Designing a nanobody against a bacterial galectin

The surface this nanobody covers on its target, a bacterial galectin or one domain of it, is made mostly of strands and the loops beside them. It combines a hydrophobic patch with polar side chains and exposed backbone.

Target sequence: MTTDINEPIKVKLIVGKGSIKIISLFWNNRVIPVESITYRWTTKKGIYPLFHFAVLSNGSVIEIHFNPVYLQWELDRIHMDG

Starting nanobody: QVQLVESGGGLAKPGGSLRLSCVATGTFYSINIAGWYRQAPGKDRELVAEINRRGTTNYADSVKGRFTISRDDAKNAVYLQMSDLKSEDTAVYYCNILVLEDEGGTPTIRRYWGQGTRVTVSS

Backbone model:
């Protein structure tokens, strides 16, 4: 079951040596740990890229994206059983 | 653990009104998305209405202008005001919430469903 959220969030991450590791999301005033990135892709908004990530957290797959124009992370949707 | 208790269903005549209520009990930080789904006999479960923490709503086209979803976070309650009821509104209505709850000190996203409340609209 997929639920659209469309909310701004903060993301803790580490970038280096050609890699990215997403550590946690800050959403609803709580730190939600991220286990792994399961998929990543890029779309366009006009001439600018949007960077998308699907991350795993306690049985949920969370889709987030980064808008480099506004330096903003958003939680797009959550996929979970039931 | 969280449980949902739905109420307010029953029999109505066409053009009538009903108010469904859903109260969440248990331990959790917050309700993020709350909504009502319905399932008529022989049909798939479908979204009726949903509301986020900011009060933004989304309605199925078939109920727009007739149904209003609302929430009361102090009571952990979600409501569906149904007006101008039609026979095609006959279904079992399910409350659904997406919550952020504490699982061993770790904030965890969980989804919960109510047991359903029956709404029958007939002349």
């Amino acid at each position: 079951m997929t639920t659209d959220i469309n909310e701004p969030i903060k993301v803790k991450l580490i970038v280096g040596k050609g890699s990215i590791k997403i550590i946690s999301l800050f959403w609803n005033n709580r730190v939600i740990p991220v286990e792994s990135i399961t998929y990543r892709w890029t779309t366009k908004k006009g001439i600018y890229p949007l960077f998308h990530f699907a991350v795993l957290s306690n049985g949920s797959v969370i889709e987030i994206h980064f808008n480099p124009v506004y330096l903003q992370w958003e939680l797009d949707r959550i996929h979970m059983d039931g | 653990q969280v449980q949902l208790v739905e109420s307010g269903g029953g029999l109505a005549k066409p053009g009538g009104s009903l108010r469904l209520s859903c109260v969440a009990t248990g331990t959790f930080y917050s309700i993020n998305i709350a909504g009502w789904y319905r399932q008529a006999p022989g049909k798939d479960r479908e979204l009726v209405a949903e509301i986020n923490r900011r009060g933004t709503t989304n309605y199925a086209d078939s109920v727009k202008g007739r149904f209003t979803i609302s929430r009361d976070d102090a009571k952990n309650a979600v409501y569906l005001q149904m007006s101008d009821l039609k026979s095609e509104d006959t279904a079992v209505y399910y409350c659904n919430i997406l919550v952020l709850e504490d699982e061993g000190g770790t904030p965890t996203i969980r989804r919960y469903w109510g047991q359903g409340t029956r709404v029958t609209v007939s002349s």

Residues are numbered sequentially along each chain, without an antibody numbering scheme. The target's patch comprises W27, I32, I62, I78 and M80, and the site extends to its M1, T3, I5, N28, R30, P33, N58 and G82. All structures and binding effects here are computed, and none has been tested by experiment. Each round makes substitutions in the incumbent, the best nanobody so far, and is judged against it.

1. What happens with Y29S/L100R, in CDR1 and CDR3? The pair is predicted to impair binding severely. In the incumbent, both binder residues rest against target R30, and L100 also reaches target I32. The variant cannot be placed reliably, so its contacts are unknown. Plausibly, serine gives up the ring's packing surface while arginine brings a positive charge toward another.

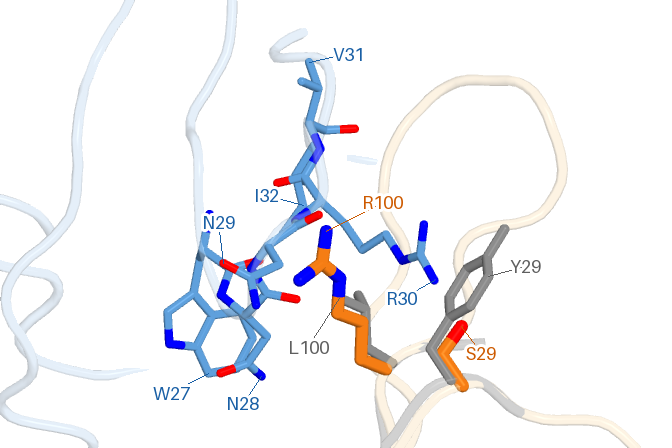
Y29S/L100R laid onto the incumbent's pose near target W27, N28, R30 and I32, with old side chains gray, new ones orange and target residues blue. In every panel, a dashed line is a polar contact in that particular model; some don't hold up in repeat predictions, and the text doesn't count them.

2. How does the nanobody take S30H/N96L? Predicted binding is greatly impaired. Binder S30 only grazes target N28, as binder N96 does target M1, and the variant has no dependable pose. Such light contacts do not explain so large a loss.

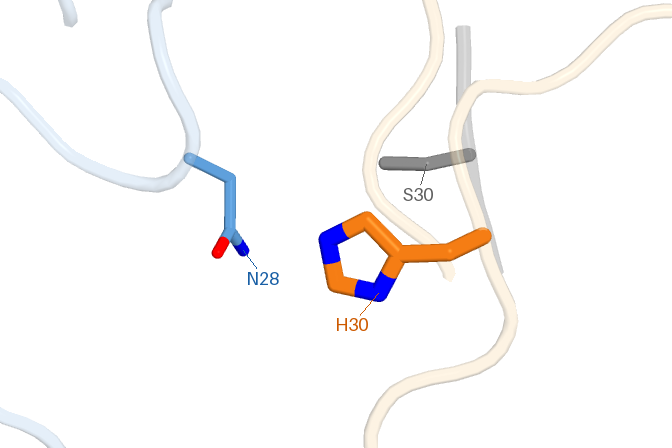
S30H beside target N28.

3. What about two smaller residues, Y29S/R110G? This round is predicted to impair binding, though less than round 1. Serine again removes the ring lying on target R30, while binder R110 only brushes target N58 and M80. No trustworthy pose emerges. The recurrence of Y29S casts suspicion on it, but glycine could also loosen CDR3.

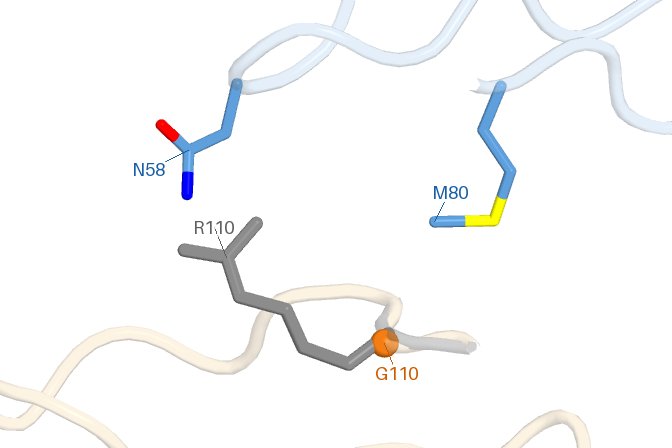
R110G with target N58 and M80.

4. Where does I33L/R111P lead? It leads to a large predicted impairment. Binder I33 sits on target T3 and I5, while binder R111 lies along target M1 and M80 and hydrogen-bonds to T3. The new pose is uncertain, but proline has neither arginine's reach nor its hydrogen-bond donors, which may account for part of the loss.

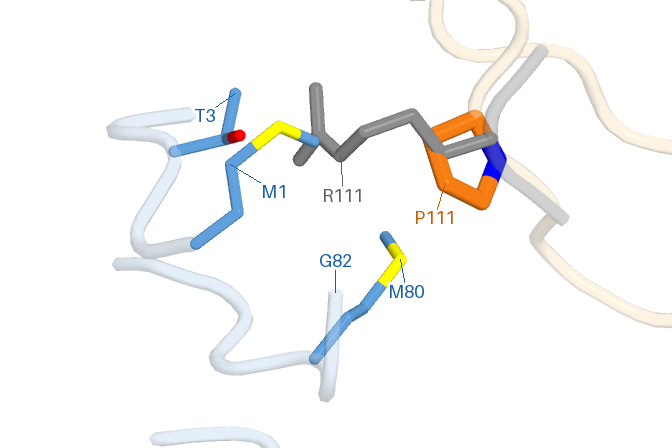
R111P among target M1, T3, M80 and G82.

5. What comes of adding charges with S30R/T108D? The model predicts that binding is badly impaired, and offers no reliable pose. Binder S30 hardly meets target N28, whereas binder T108 packs against target N58 and hydrogen-bonds to it. Aspartate can accept hydrogen bonds too, but its charge may be costly to shield from water.

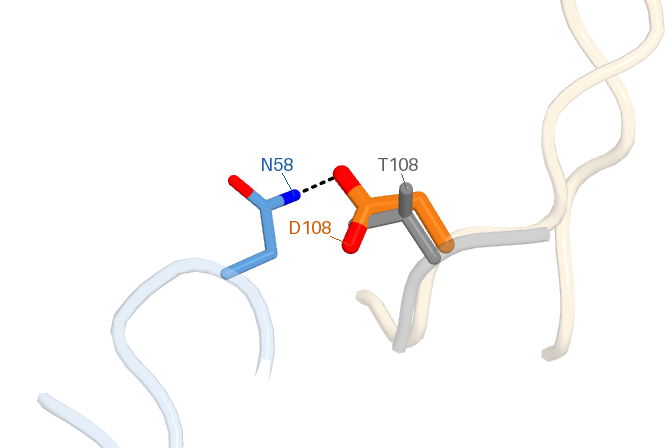
T108D next to target N58.

6. And E103Y/R111P, both in CDR3? These substitutions are predicted to impair binding, again with the pose unresolved. Binder E103 only skims target N58, so the more obvious sacrifice is binder R111's hold on target M1, T3 and M80. Both variants carrying this proline fall behind, although neither tests it alone.

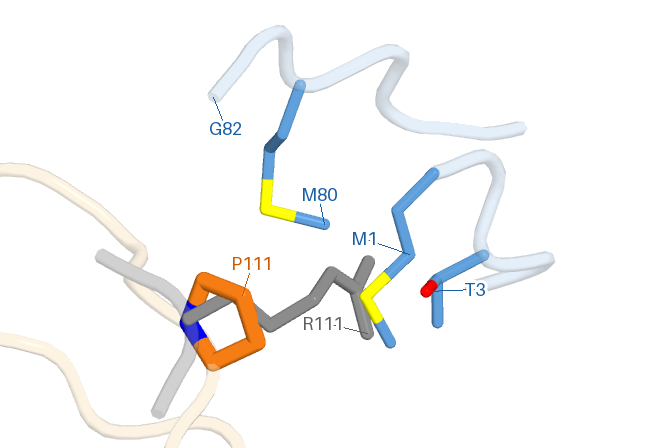
R111P with target M1, T3, M80 and G82.

7. What does L98V/T106E do? It sharply impairs predicted binding. Binder L98 lightly touches target T3, I5 and the hydrophobic patch, and binder T106 leans on target P33. With no credible pose, we can only infer that valine may be too short, or that glutamate is a poor neighbor for a nonpolar proline ring.

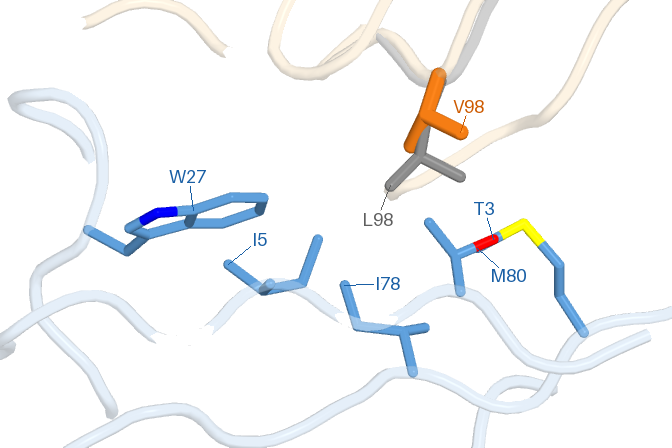
L98V amid target T3, I5, W27, I78 and M80.

8. How do two larger side chains, L100W/P107M, fare? They are predicted to impair binding heavily. Both original residues contact target R30, with binder L100 also against target I32, and the variant finds no convincing placement. The added bulk may crowd this stretch of strand.

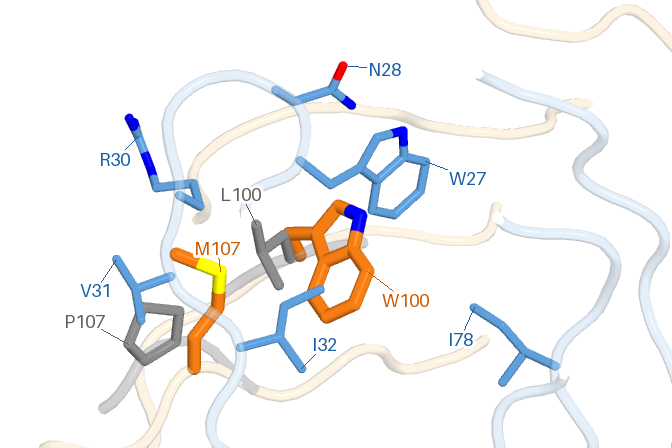
L100W/P107M near target W27, R30, V31 and I32.

9. What should we expect from Y29N/I109Y? Binding is predicted to be strongly impaired. Asparagine takes away the ring on target R30, and tyrosine replaces binder I109, which nestles among target W27, I32, I62, I78 and M80. The resulting pose is unclear, but a rigid ring tipped with a hydroxyl may fit that patch poorly.

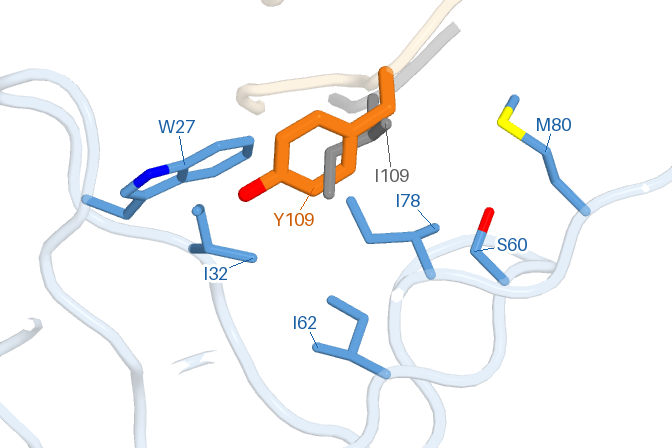
I109Y facing target W27, I32, I62, I78 and M80.

10. What is the effect of E103R/P107A, in CDR3? It is predicted to improve binding, and the variant becomes the incumbent. Binder position 103 goes from grazing target N58 to having no steady contact. Binder A107 keeps proline's packing against target R30 and adds a backbone-to-backbone hydrogen bond with target V31. Alanine has the backbone NH that proline lacks, a plausible source of the gain, though the substitutions are not tested separately. Binder L98 also settles onto target T3, W27 and I78, while binder T108 loses its hydrogen bond to target N58.

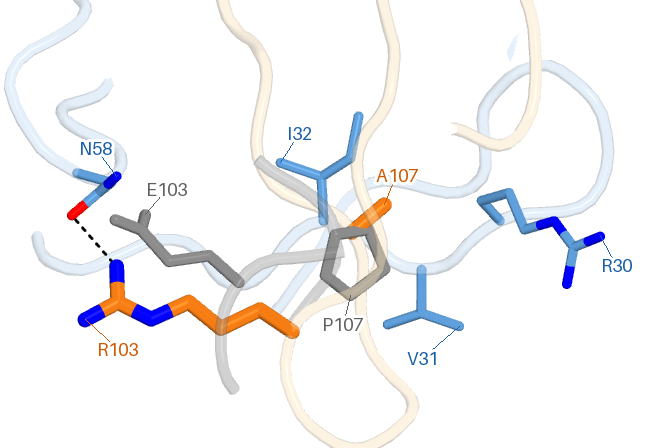
E103R/P107A with target R30, V31, I32 and N58.

11. What follows from Y29W/I33H, in CDR1? Predicted binding improves, so both are carried forward. Binder W29 keeps a ring against target R30 and adds a hydrogen bond to the backbone of target N28. Binder H33 covers target T3 and I5, as isoleucine did. Nearby, binder S30 gains a hydrogen bond to target N28, and binder N52 one to the backbone of target I5. These may outweigh the costs: binder E50 nears the like-charged target D4, binder R54 loses a salt bridge to target E7, and binder L100 and T106 ease away from target I32 and V31, respectively.

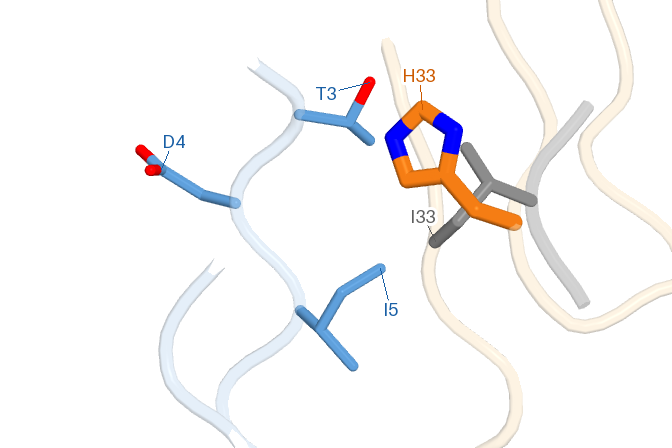
I33H beside target T3, D4 and I5.

12. How does L98I/I109E compare? A major impairment of binding is predicted, with no reliable pose. In the incumbent, binder L98 and I109 share target W27 and I78, with L98 also on target T3 and I109 on target I32 and I62. Burying a carboxylate among these nonpolar groups is probably expensive, although isoleucine's different branching at 98 may contribute.

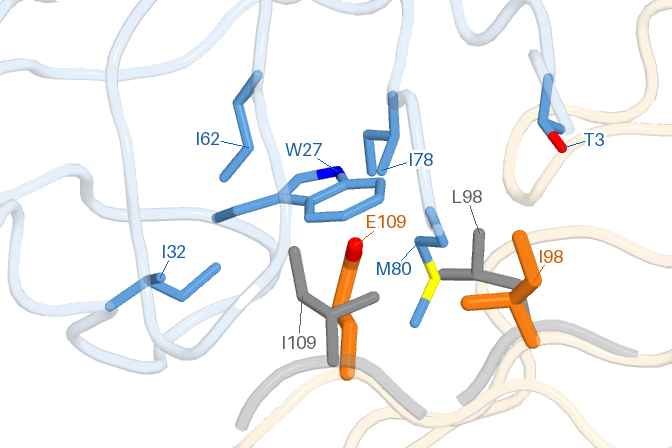
L98I/I109E laid onto the incumbent's pose, near target T3, W27, I32, I62, I78 and M80.

13. What do we get from R53S/T108Q? The pair is predicted to improve binding and passes into the incumbent. Binder S53 gives up arginine's salt bridge to target E7 and its packing on target N28, yet hydrogen-bonds to both and retains the backbone bond to E7. Binder Q108 adds a hydrogen bond to the existing packing on target N58. Binder N52 now also bonds to the backbone of target N6 and rests on E7, perhaps because serine lets CDR2 sit closer. The gain comes despite binder W29 and S30 losing their bonds to target N28, and binder D102 its salt bridge to target R30.

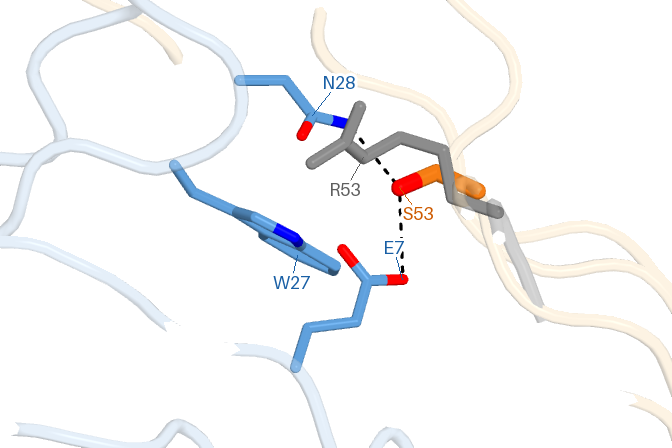
R53S with target E7, W27 and N28.

14. What about H33L/L100M? This combination is predicted to impair binding. Binder M100 keeps leucine's contacts with target W27 and R30 and extends to target I32, but binder L33 only brushes target T3, D4 and I5, where histidine packed against T3 and I5. Binder N52 trades its bonds to the backbone of target I5 and N6 for one to E7. That loosening may outweigh both the added packing and the relief of binder E50 leaving target D4.

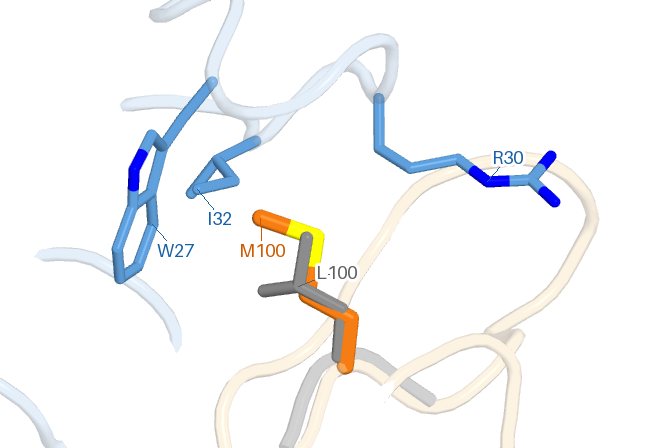
L100M near target W27, R30 and I32.

15. What if W29Y/S53R restores two starting residues? The prediction is that binding is impaired. Binder Y29 lies on target R30 just as tryptophan does. Binder R53 recovers its salt bridge to target E7 and its packing on N28, and binder S30 bonds to N28 again. However, binder N52 loses its packing on E7 and its bond to the backbone of target N6, and binder R111 slips off target G82. A close CDR2 fit may matter more here than a salt bridge.

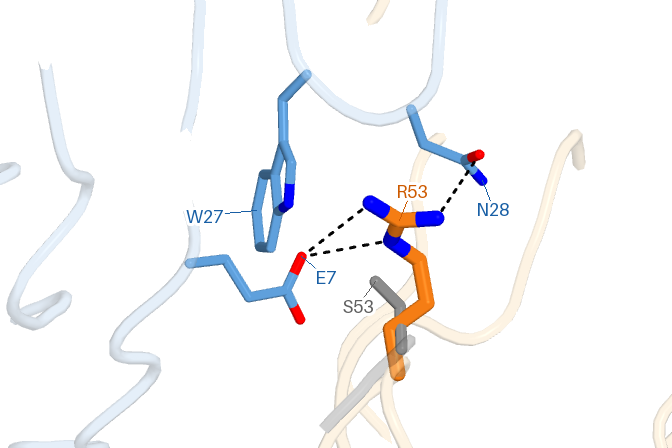
S53R beside target E7, W27 and N28.

16. How does CDR2 respond to N52S/R54N? The shorter side chains are predicted to impair binding. Binder N52's bonds to the backbone of target I5 and N6 disappear, along with its packing on E7 and that of binder R54 on target E7 and P8. Both replacements merely graze E7, probably for lack of reach. Binder E50 is no longer close to target D4, but this does not rescue the design.

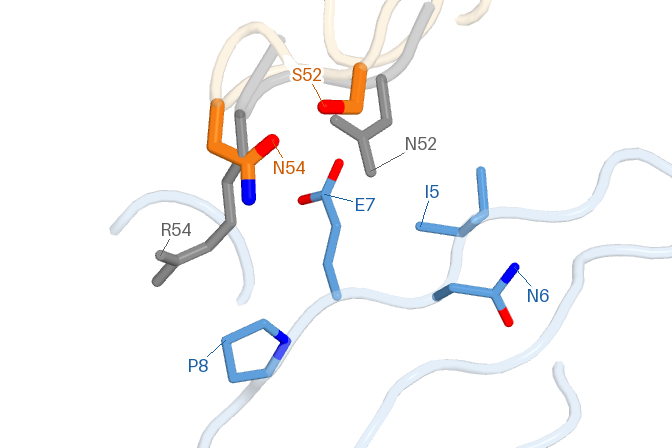
N52S/R54N along target I5, N6, E7 and P8.

17. And N52P/R54T at the same positions? Here too, predicted binding is impaired. Binder P52 still rests on target E7 but cannot reproduce asparagine's bonds to the target backbone. Binder T54 exchanges packing on target E7 and P8 for hydrogen bonds to E7. Binder N32 gains packing on target N28, while binder S53 loses its bond there. As in rounds 14 to 16, the setback coincides with lost backbone bonding by position 52, which suggests that this interaction matters.

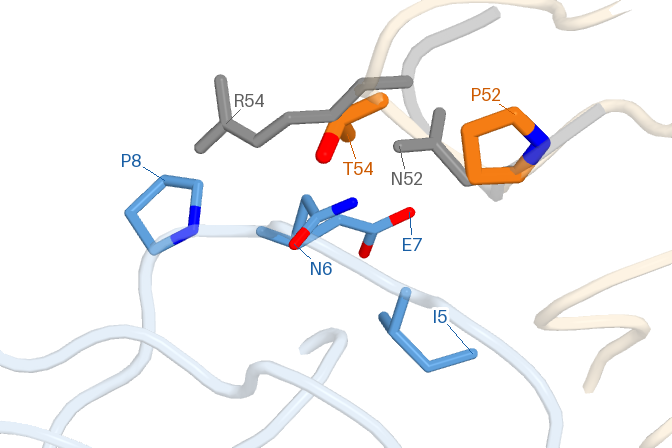
N52P/R54T along target I5, N6, E7 and P8.

The best design overall comes from round 13 and carries Y29W/I33H/R53S/E103R/P107A/T108Q. It is predicted to improve binding greatly over the start, and its interface is modeled with confidence.

Final nanobody: QVQLVESGGGLAKPGGSLRLSCVATGTFWSINHAGWYRQAPGKDRELVAEINSRGTTNYADSVKGRFTISRDDAKNAVYLQMSDLKSEDTAVYYCNILVLEDRGGTAQIRRYWGQGTRVTVSS

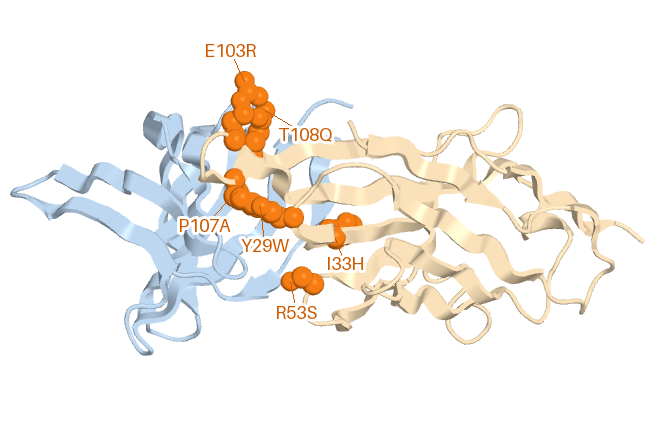
The whole final complex, with the target pale blue, the binder pale orange and side chains that differ from the start as orange spheres.

So what does this target want from a binder? Since every round changes two residues, preferences at single positions remain inferences. The predictions favor aliphatic side chains at the center: binder I109 in the patch of target W27, I32, I62, I78 and M80, with L98 and L100 alongside. They favor an aromatic ring at binder position 29 against target R30, and histidine at 33 over target T3 and I5. Binder R111 and the framework residues Y37 and W113 cover target M1, with R111 also bonding to target T3 and W113 to the backbone of target G82.

Around that center, the predictions favor well-placed hydrogen bonds. Binder N52 meets the backbone of target I5 and N6, a small polar S53 bridges target E7 and N28, and the long R54 lies on target E7 and P8. In CDR3, A107 pairs with the backbone of target V31, and Q108 bonds to target N58.

The predictions argue against charge or an aromatic ring at binder position 109, small polar residues at 29, proline at 111, and replacing the leucine at 100 or the asparagine at 52. They also caution against judging a design by its salt bridges, since the favored one gives up several and still leaves binder E50 near target D4.